Interviewer: What is the target, and where does the binder sit?

Designer: It is Msf1, a mitochondrial protein-sorting protein from the fungus Rasamsonia, or possibly one domain of it. A 65-residue helical minibinder covers a largely hydrophobic surface of helices and loops, edged with charged side chains. Every structure and binding effect discussed here is computed, not measured.

Interviewer: The target sequence is: MKVFASNCTFDYSWEEVSTANWRKYCPWNQKSTHVVAVDTLSRTVEPSTGILRTERLITCSQSVPRWVISLFGGNSLSYVYEVSYVDPIAKKVTMCSTNLTWSNVLNVRETVVYQPSPSMPDTKTDFKQEALITALCSGWQKIKNKVEEASVERFSQNAKRGREGFEAVLEMSRRVFGEQKERENQKIESS

The starting binder is: EDDEEFKNKKLTNRDLMALFLLIEKAIDPDSPDEELLDELEEFLERRKGNRKARALLDYIRRHRQ

In silico complex, binder last:
Amino acid sequence: MKVFASNCTFDYSWEEVSTANWRKYCPWNQKSTHVVAVDTLSRTVEPSTGILRTERLITCSQSVPRWVISLFGGNSLSYVYEVSYVDPIAKKVTMCSTNLTWSNVLNVRETVVYQPSPSMPDTKTDFKQEALITALCSGWQKIKNKVEEASVERFSQNAKRGREGFEAVLEMSRRVFGEQKERENQKIESS
Amino acid sequence: EDDEEFKNKKLTNRDLMALFLLIEKAIDPDSPDEELLDELEEFLERRKGNRKARALLDYIRRHRQ
Repeated sequence: MKVFASNCTFDYSWEEVSTANWRKYCPWNQKSTHVVAVDTLSRTVEPSTGILRTERLITCSQSVPRWVISLFGGNSLSYVYEVSYVDPIAKKVTMCSTNLTWSNVLNVRETVVYQPSPSMPDTKTDFKQEALITALCSGWQKIKNKVEEASVERFSQNAKRGREGFEAVLEMSRRVFGEQKERENQKIESS
Repeated sequence: EDDEEFKNKKLTNRDLMALFLLIEKAIDPDSPDEELLDELEEFLERRKGNRKARALLDYIRRHRQ
């Protein structure tokens, strides 16, 4: 098992980040173009806490040669299962995901958390990401290590793309809301 | 050691799928790994009796030209 961990700070409020989280798979996110479908499987609110729980199935396209599909089964699509929690009282977004495709060879479990930055909680949000990557192939530690090392590197590259894409969604959301707010201010002043 | 014992064992379907994942990483133009490809090619060459191992070997060779 190998662990990837990353953190950063977005110059956006938790309210901005939590709103944009619903749109991270939208067409504006150029860095998620490998995603071909996002299906909401359930969405429930816990009455006593107000926590919103959302289950999603994410379908990605893969460049998998036909002969690979013929030999090992499967298809050109890969599937990821995601559960997210939005806690409005604690101001915390948690997302947990795992691969469903080829999970008998390689398992990736990801946890992402968004919370207000303690230093500037009204304008900045902390992002924390952890992935647990486990090779399940052979009992030979060298091959397992090589697969896990290669997978951590690939995950790190994809995580960078994902953060850049999410930043683009945040920038778009801020621009739209800022323009709307300015129009409303001008309307008030002129009335 | 572990590599030597693995060389003598029969390949499972799961092992062949893991070898495919390593090949995909090693041929990635963003992070090529010629030493890993050399190692994988030698390993698979000794196992050409397995149809899937032959397919993986051919895949490596097509990409290396």

How do they meet?

Designer: Binder helix 1 lies by target Trp140 and Lys142. Helix 2 runs across target Phe72, Trp102 and Val105, helix 3 offers a salt bridge to target Lys146, and helix 4 covers target Trp67 and Leu71. Each mutant is compared with the working design, the best so far.

Interviewer: Would R14D be expected to raise or lower binding?

Designer: Neither, most likely. In helix 2, Arg14 hydrogen-bonds to the backbone of target Asn104 and touches Val105 and Cys137. Aspartate still bonds to Asn104 and touches Val105, so the positive charge seems dispensable. The starting binder remains the working design.

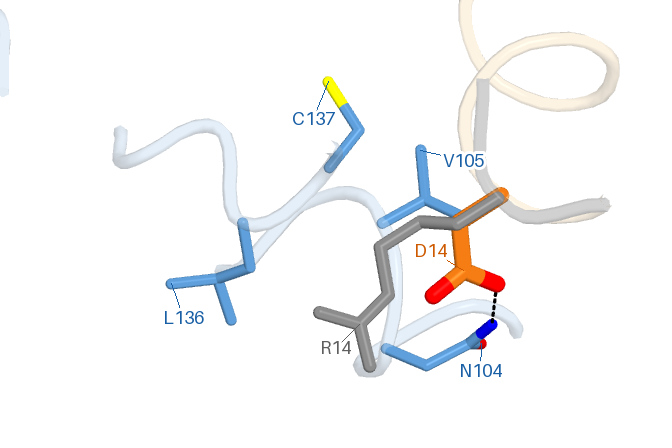
R14D beside target Asn104, Val105 and Cys137, with the old side chain gray, the new one orange and target residues blue. In every panel, a dashed line is a polar contact in that particular model; the text counts only contacts that most of the models share.

Interviewer: Does E5R/F20L/L22W/K52R give better predicted affinity?

Designer: No, predicted affinity is far poorer, and the mutant cannot be placed reliably. Binder Phe20 lies against target Val68 and Trp102, and Leu22 against target Lys146 and Val147. Shrinking one and enlarging the other may spoil helix 2's fit, though the other substitutions could also be responsible.

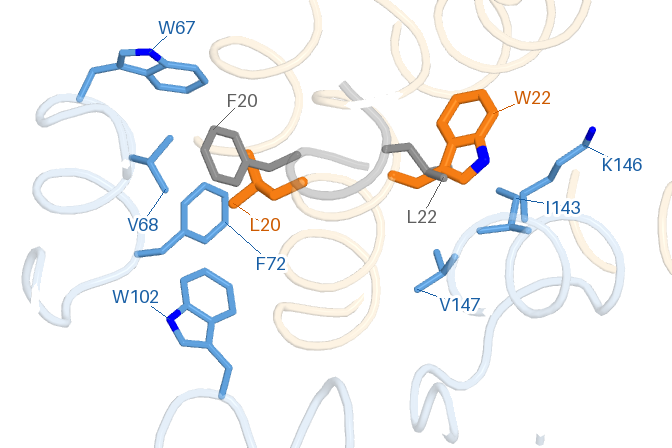
F20L and L22W near target Val68, Trp102, Lys146 and Val147.

Interviewer: Is modelled binding impaired by D2I/L16Y/R51Y?

Designer: No, it is predicted to be preserved, and the working design stays. Binder position 2 leaves target Trp140, while Tyr16 keeps leucine's contact with target Phe72. Tyr51 settles against target Leu71, but binder Lys52 loses its hydrogen bond there. Gains and losses may cancel.

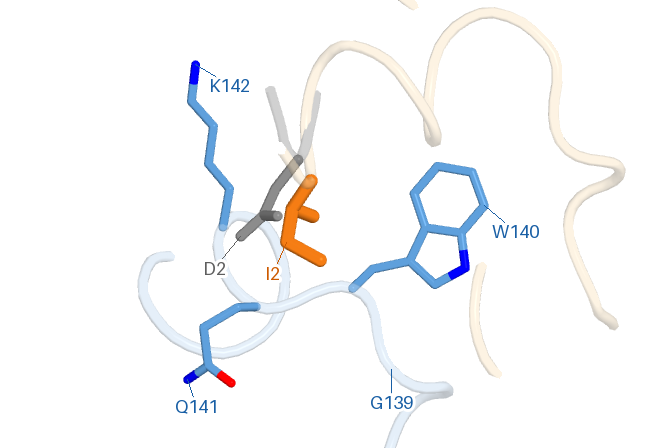
D2I near target Trp140 and Lys142.

Interviewer: Would D15I be expected to raise or lower binding?

Designer: Raise it, most likely. Asp15, in helix 2, hydrogen-bonds to the backbone of target Ser138. Isoleucine gives that up to nestle against target Cys137 and Trp140, and binder Lys9 gains a hydrogen bond to the backbone of target Gly139. This nonpolar spot probably suits a branched hydrocarbon better than a charge. The mutant becomes the working design.

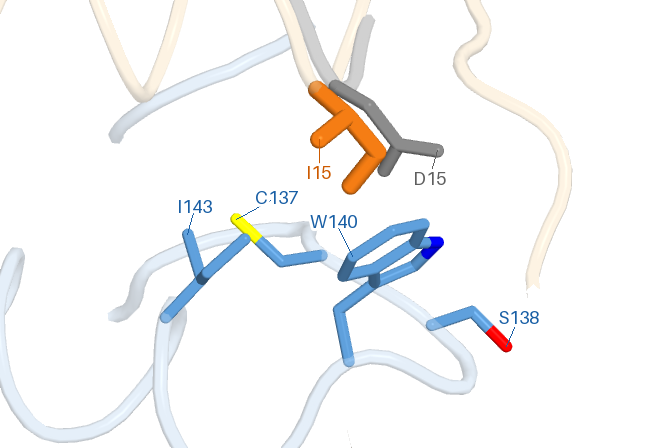
D15I among target Cys137, Ser138 and Trp140.

Interviewer: Is I15M/M17F/Y59V predicted to improve affinity?

Designer: No, computed affinity is much poorer, with no dependable binding mode. Besides replacing Ile15, it puts a rigid ring where flexible Met17 fits among target Phe72, Trp102 and Val105, and shortens the side chain covering target Trp67. Any of these could matter.

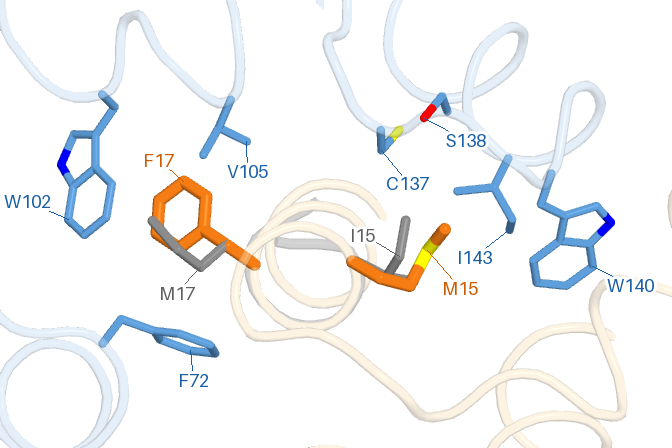
M17F and I15M with target Phe72, Trp102, Val105, Cys137 and Trp140.

Interviewer: Does N13F/L16Y/K25H impair computed binding?

Designer: Yes, severely, in the prediction. Both new aromatics touch target Phe72, but His25 reduces a salt bridge with target Glu153 to a hydrogen bond, and binder Lys9 leaves target Gly139 and Trp140. Tyr16 is tolerated in an earlier mutant, so suspicion leans toward the other substitutions or the combination.

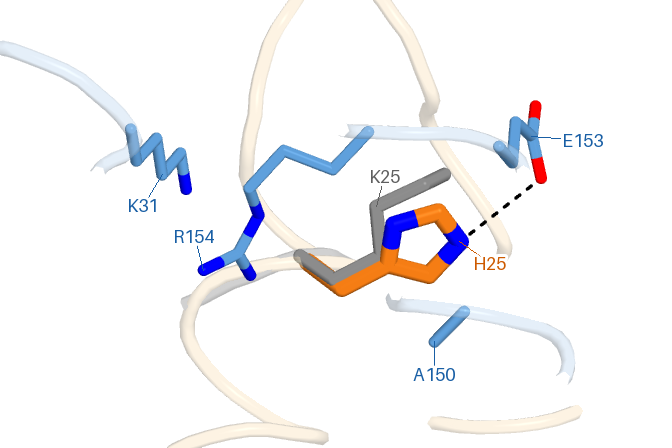
K25H beside target Ala150 and Glu153.

Interviewer: Which way would E5F/F6V/K52S/Y59W be expected to move binding?

Designer: Far down, most likely, and its placement is uncertain. In the working design, Glu5 hydrogen-bonds to the backbone of target Gln141 and Lys142, Phe6 rests on target Trp140 and Ile143, and Lys52 bonds to target Leu71. Phenylalanine cannot make glutamate's bonds, valine covers less and serine is short, so both ends of the interface may weaken.

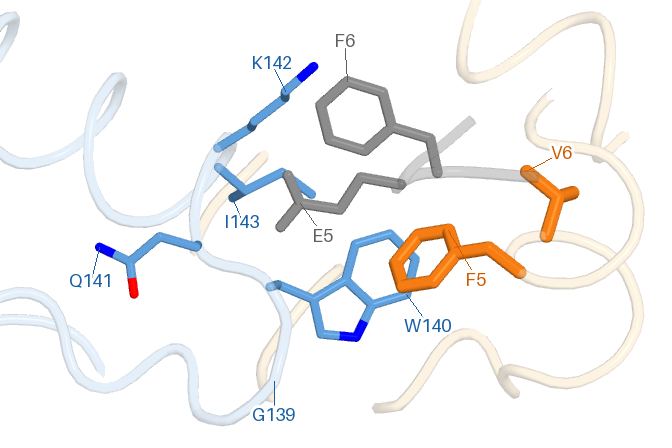
E5F and F6V, laid onto the earlier design's pose, near target Trp140, Gln141, Lys142 and Ile143.

Interviewer: Does D2E/F20Y/Y59E give better modelled affinity?

Designer: Yes, better predicted affinity. Tyr20 keeps phenylalanine's contacts with target Val68 and Trp102 and also reaches Trp67, which binder Glu59 still touches. Glu2 gives up aspartate's salt bridge to target Lys142, while binder Glu24 gains one with target Arg154. Fuller aromatic contact may help, but no substitution is isolated. All three enter the working design.

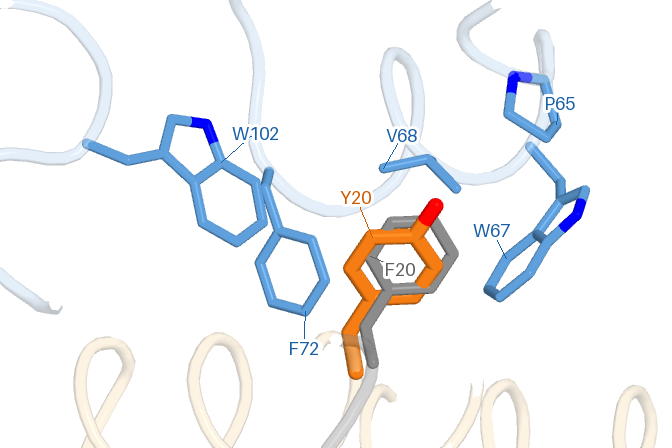
F20Y among target Trp67, Val68 and Trp102.

Interviewer: Is predicted binding impaired by K10E/L21T/D28Q/E39D?

Designer: Yes, heavily by prediction, and no clear complex emerges. Binder Leu21 meets target Trp102 and Leu106, where threonine would be smaller and more polar. Aspartate may also be too short for Glu39's salt bridge to target Lys146. The two loop positions only graze the target beforehand.

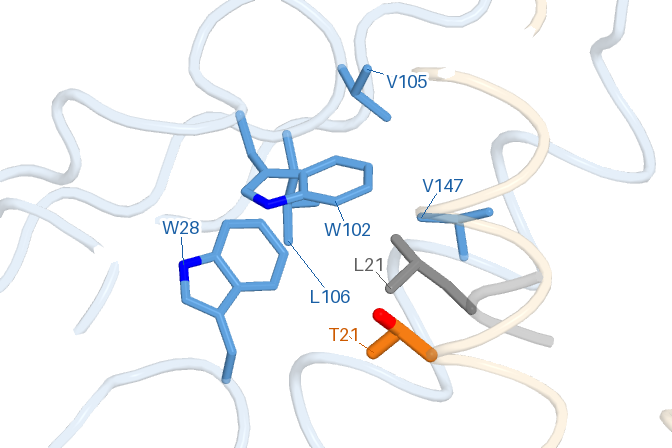
L21T near target Trp102, Val105 and Leu106.

Interviewer: Would E5Q/L19I/E59D be expected to raise or lower binding?

Designer: Lower it, most likely. Ile19 still touches target Ile143 and Asp59 target Trp67, while position 5 loses only a faint contact. Elsewhere, binder Lys9 loses its bond to target Gly139, and Glu24 its salt bridge to target Arg154. These conservative changes may shift how the binder sits, so they are dropped.

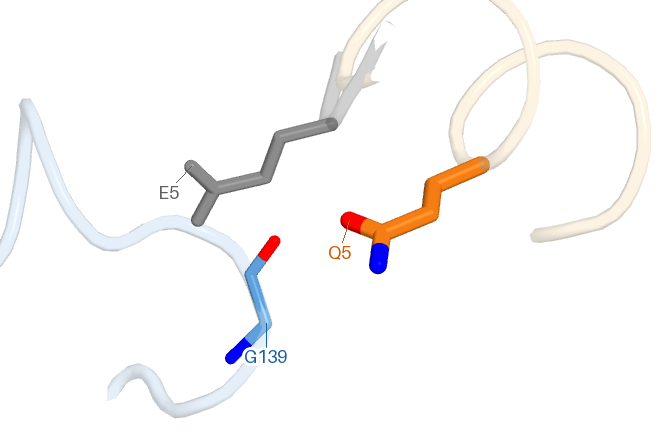
E5Q near target Gly139, with the old binder laid onto the new pose.

Interviewer: Does M17F/K52R/E59I improve computed affinity?

Designer: No, modelled affinity is far poorer, without a trustworthy placement. Phe17 might again crowd target Phe72 and Trp102, and Arg52 might disturb lysine's backbone bond to target Leu71. Each appears in another mutant predicted to be sharply weaker, but neither appears alone.

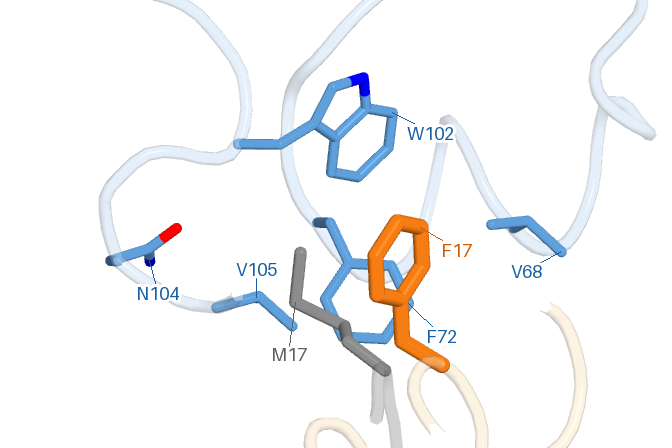
M17F among target Phe72, Trp102 and Val105.

Interviewer: Is modelled binding impaired by K9L?

Designer: Yes, the predicted loss is large. Lys9, in the loop after helix 1, lies along target Trp140 and hydrogen-bonds to the backbone of Gly139. Leucine keeps the tryptophan contact but has no amine for that bond, and binder Leu11 and Ile15 lose Trp140. Lysine apparently helps hold this whole corner in place.

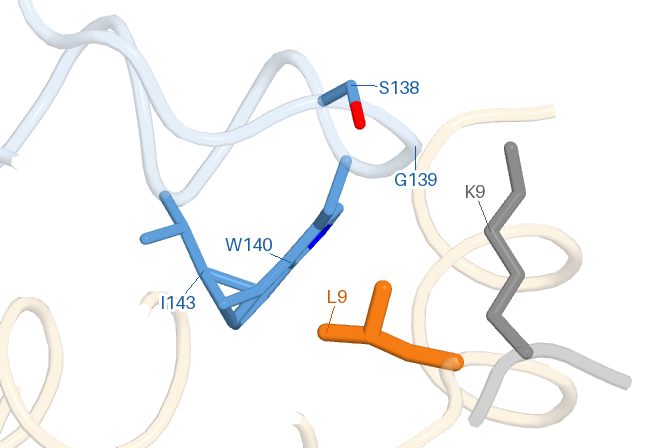
K9L beside target Gly139 and Trp140.

Interviewer: Would R14W/I15A/E39Y/E59L be predicted to raise or lower binding?

Designer: Lower it greatly, most likely, leaving the arrangement unresolved. Alanine offers little of Ile15's surface to target Cys137 and Trp140, tyrosine cannot form Glu39's salt bridge to target Lys146, and tryptophan brings bulk beside target Asn104. Their separate effects are unknown.

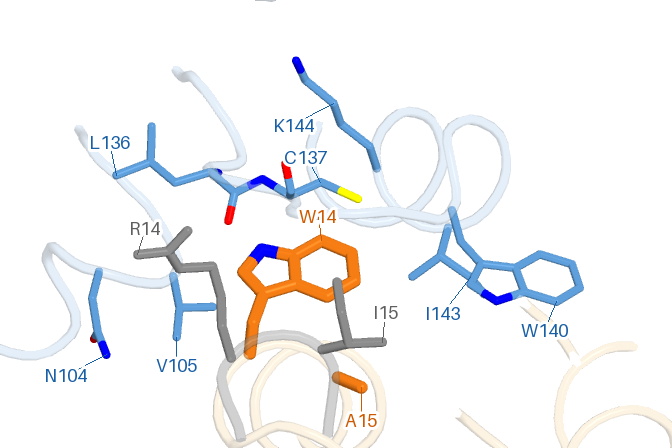
R14W and I15A near target Asn104, Val105, Cys137 and Trp140.

Interviewer: Does D3K/M17Q/K25R/A55V give better predicted affinity?

Designer: Yes, computed affinity improves. Gln17 keeps methionine's contacts with target Phe72, Trp102 and Val105 and adds a hydrogen bond to Asn104. Arg25 retains the salt bridge to target Glu153, Val55 touches target Trp67 as well as Leu71, and Lys3 makes no lasting contact. The added bond and coverage plausibly help, though the credit cannot be divided. This becomes the working design.

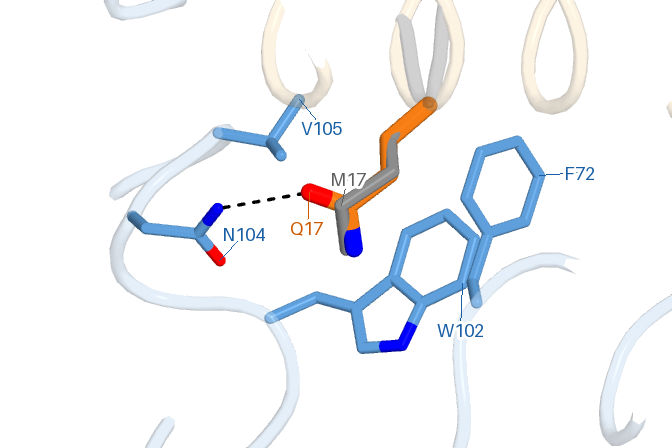
M17Q among target Phe72, Trp102, Asn104 and Val105.

Interviewer: Is L16N expected to impair binding?

Designer: Yes, strongly, according to the prediction. Asparagine still touches target Phe72, but its small polar amide is probably a poor partner for that ring compared with leucine or tyrosine. Binder Lys9 also loses target Gly139, and Arg25 comes near the like charge of target Arg154.

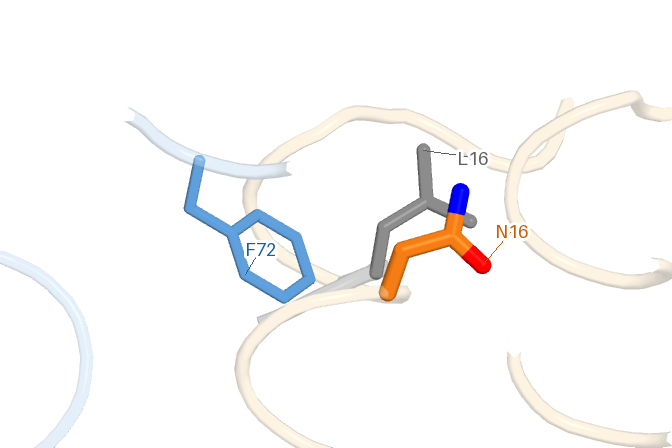
L16N beside target Phe72.

Interviewer: Which way would L16Y/R51V/K52F/L56F move predicted binding?

Designer: Sharply down, most likely. Tyr16 stays on target Phe72, Val51 makes no lasting contact, and Phe52 and Phe56 both newly reach Phe72. However, Lys52's backbone bond to target Leu71 disappears, as does Lys9's to target Gly139. The extra rings may displace the binder.

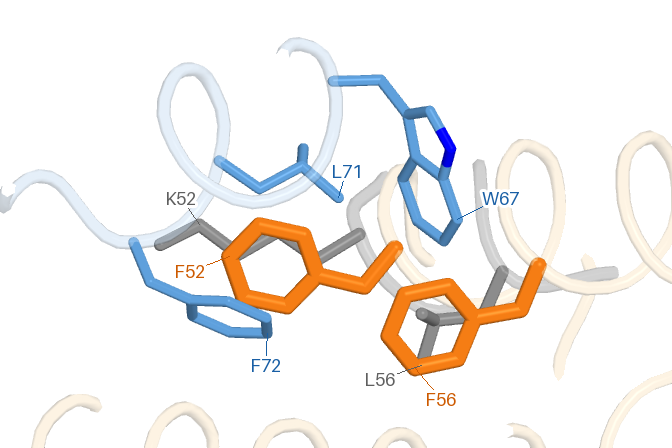
L56F and K52F against target Trp67, Leu71 and Phe72.

Interviewer: Does L11H/L19M/E24I give better computed affinity?

Designer: No, far poorer predicted affinity. Binder Leu11 touches target Trp140, Leu19 touches target Ile143, and Glu24 pairs with target Arg154. None of their replacements holds a contact, and Lys9 again leaves target Gly139. These losses together probably explain the drop.

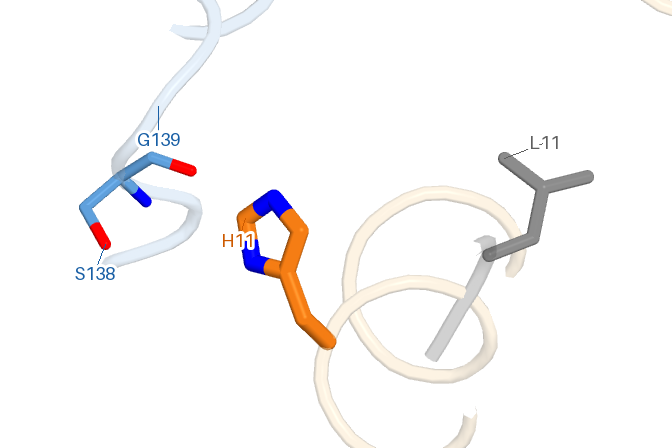
L11H near target Ser138 and Gly139, with the old binder laid onto the new pose.

Interviewer: Which design comes out best overall?

Designer: The one carrying D15I, D2E/F20Y/Y59E and D3K/M17Q/K25R/A55V. It is predicted to bind far better than the start, with a confidently modelled interface.

Its sequence is: EEKEEFKNKKLTNRILQALYLLIERAIDPDSPDEELLDELEEFLERRKGNRKARVLLDEIRRHRQ

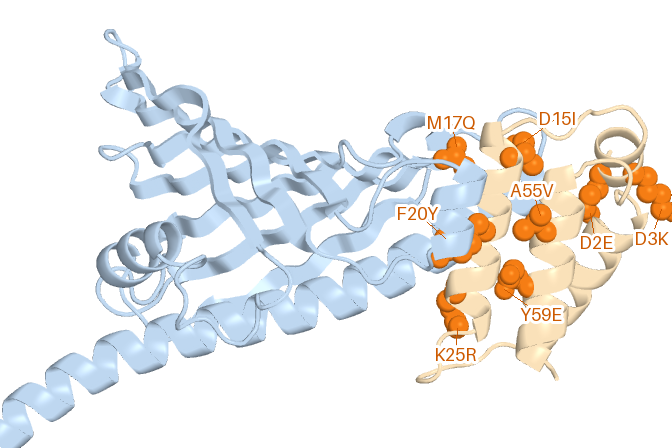
The final complex, with the target pale blue, the binder pale orange and side chains that differ from the start as orange spheres.

Interviewer: So what does this target want from a binder?

Designer: The predictions favor a hydrophobic helix 2 face secured by well-placed polar groups. The clearest evidence, from single substitutions, supports binder Ile15 against target Cys137 and Trp140, Leu16 against target Phe72, and Lys9 reaching the backbone of target Gly139. Position 16 seems to accept tyrosine too, and position 14 need not be positive.

Less certainly, they favor slender, hydrogen-bonding Gln17 by target Asn104, aromatic Tyr20 between target Trp67 and Trp102, and leucines at binder positions 11, 19, 21 and 22. Binder Lys52, Val55 and Leu56 suit the target's Trp67 and Leu71 patch. At the rim, binder Glu24, Arg25 and Glu39 complement target Arg154, Glu153 and Lys146.

They disfavor removing Lys9's amine or putting a small polar side chain at 16. Phenylalanine at 17, replacing Lys52 and crowding helix 4 with rings also look risky, although those appear only in combinations.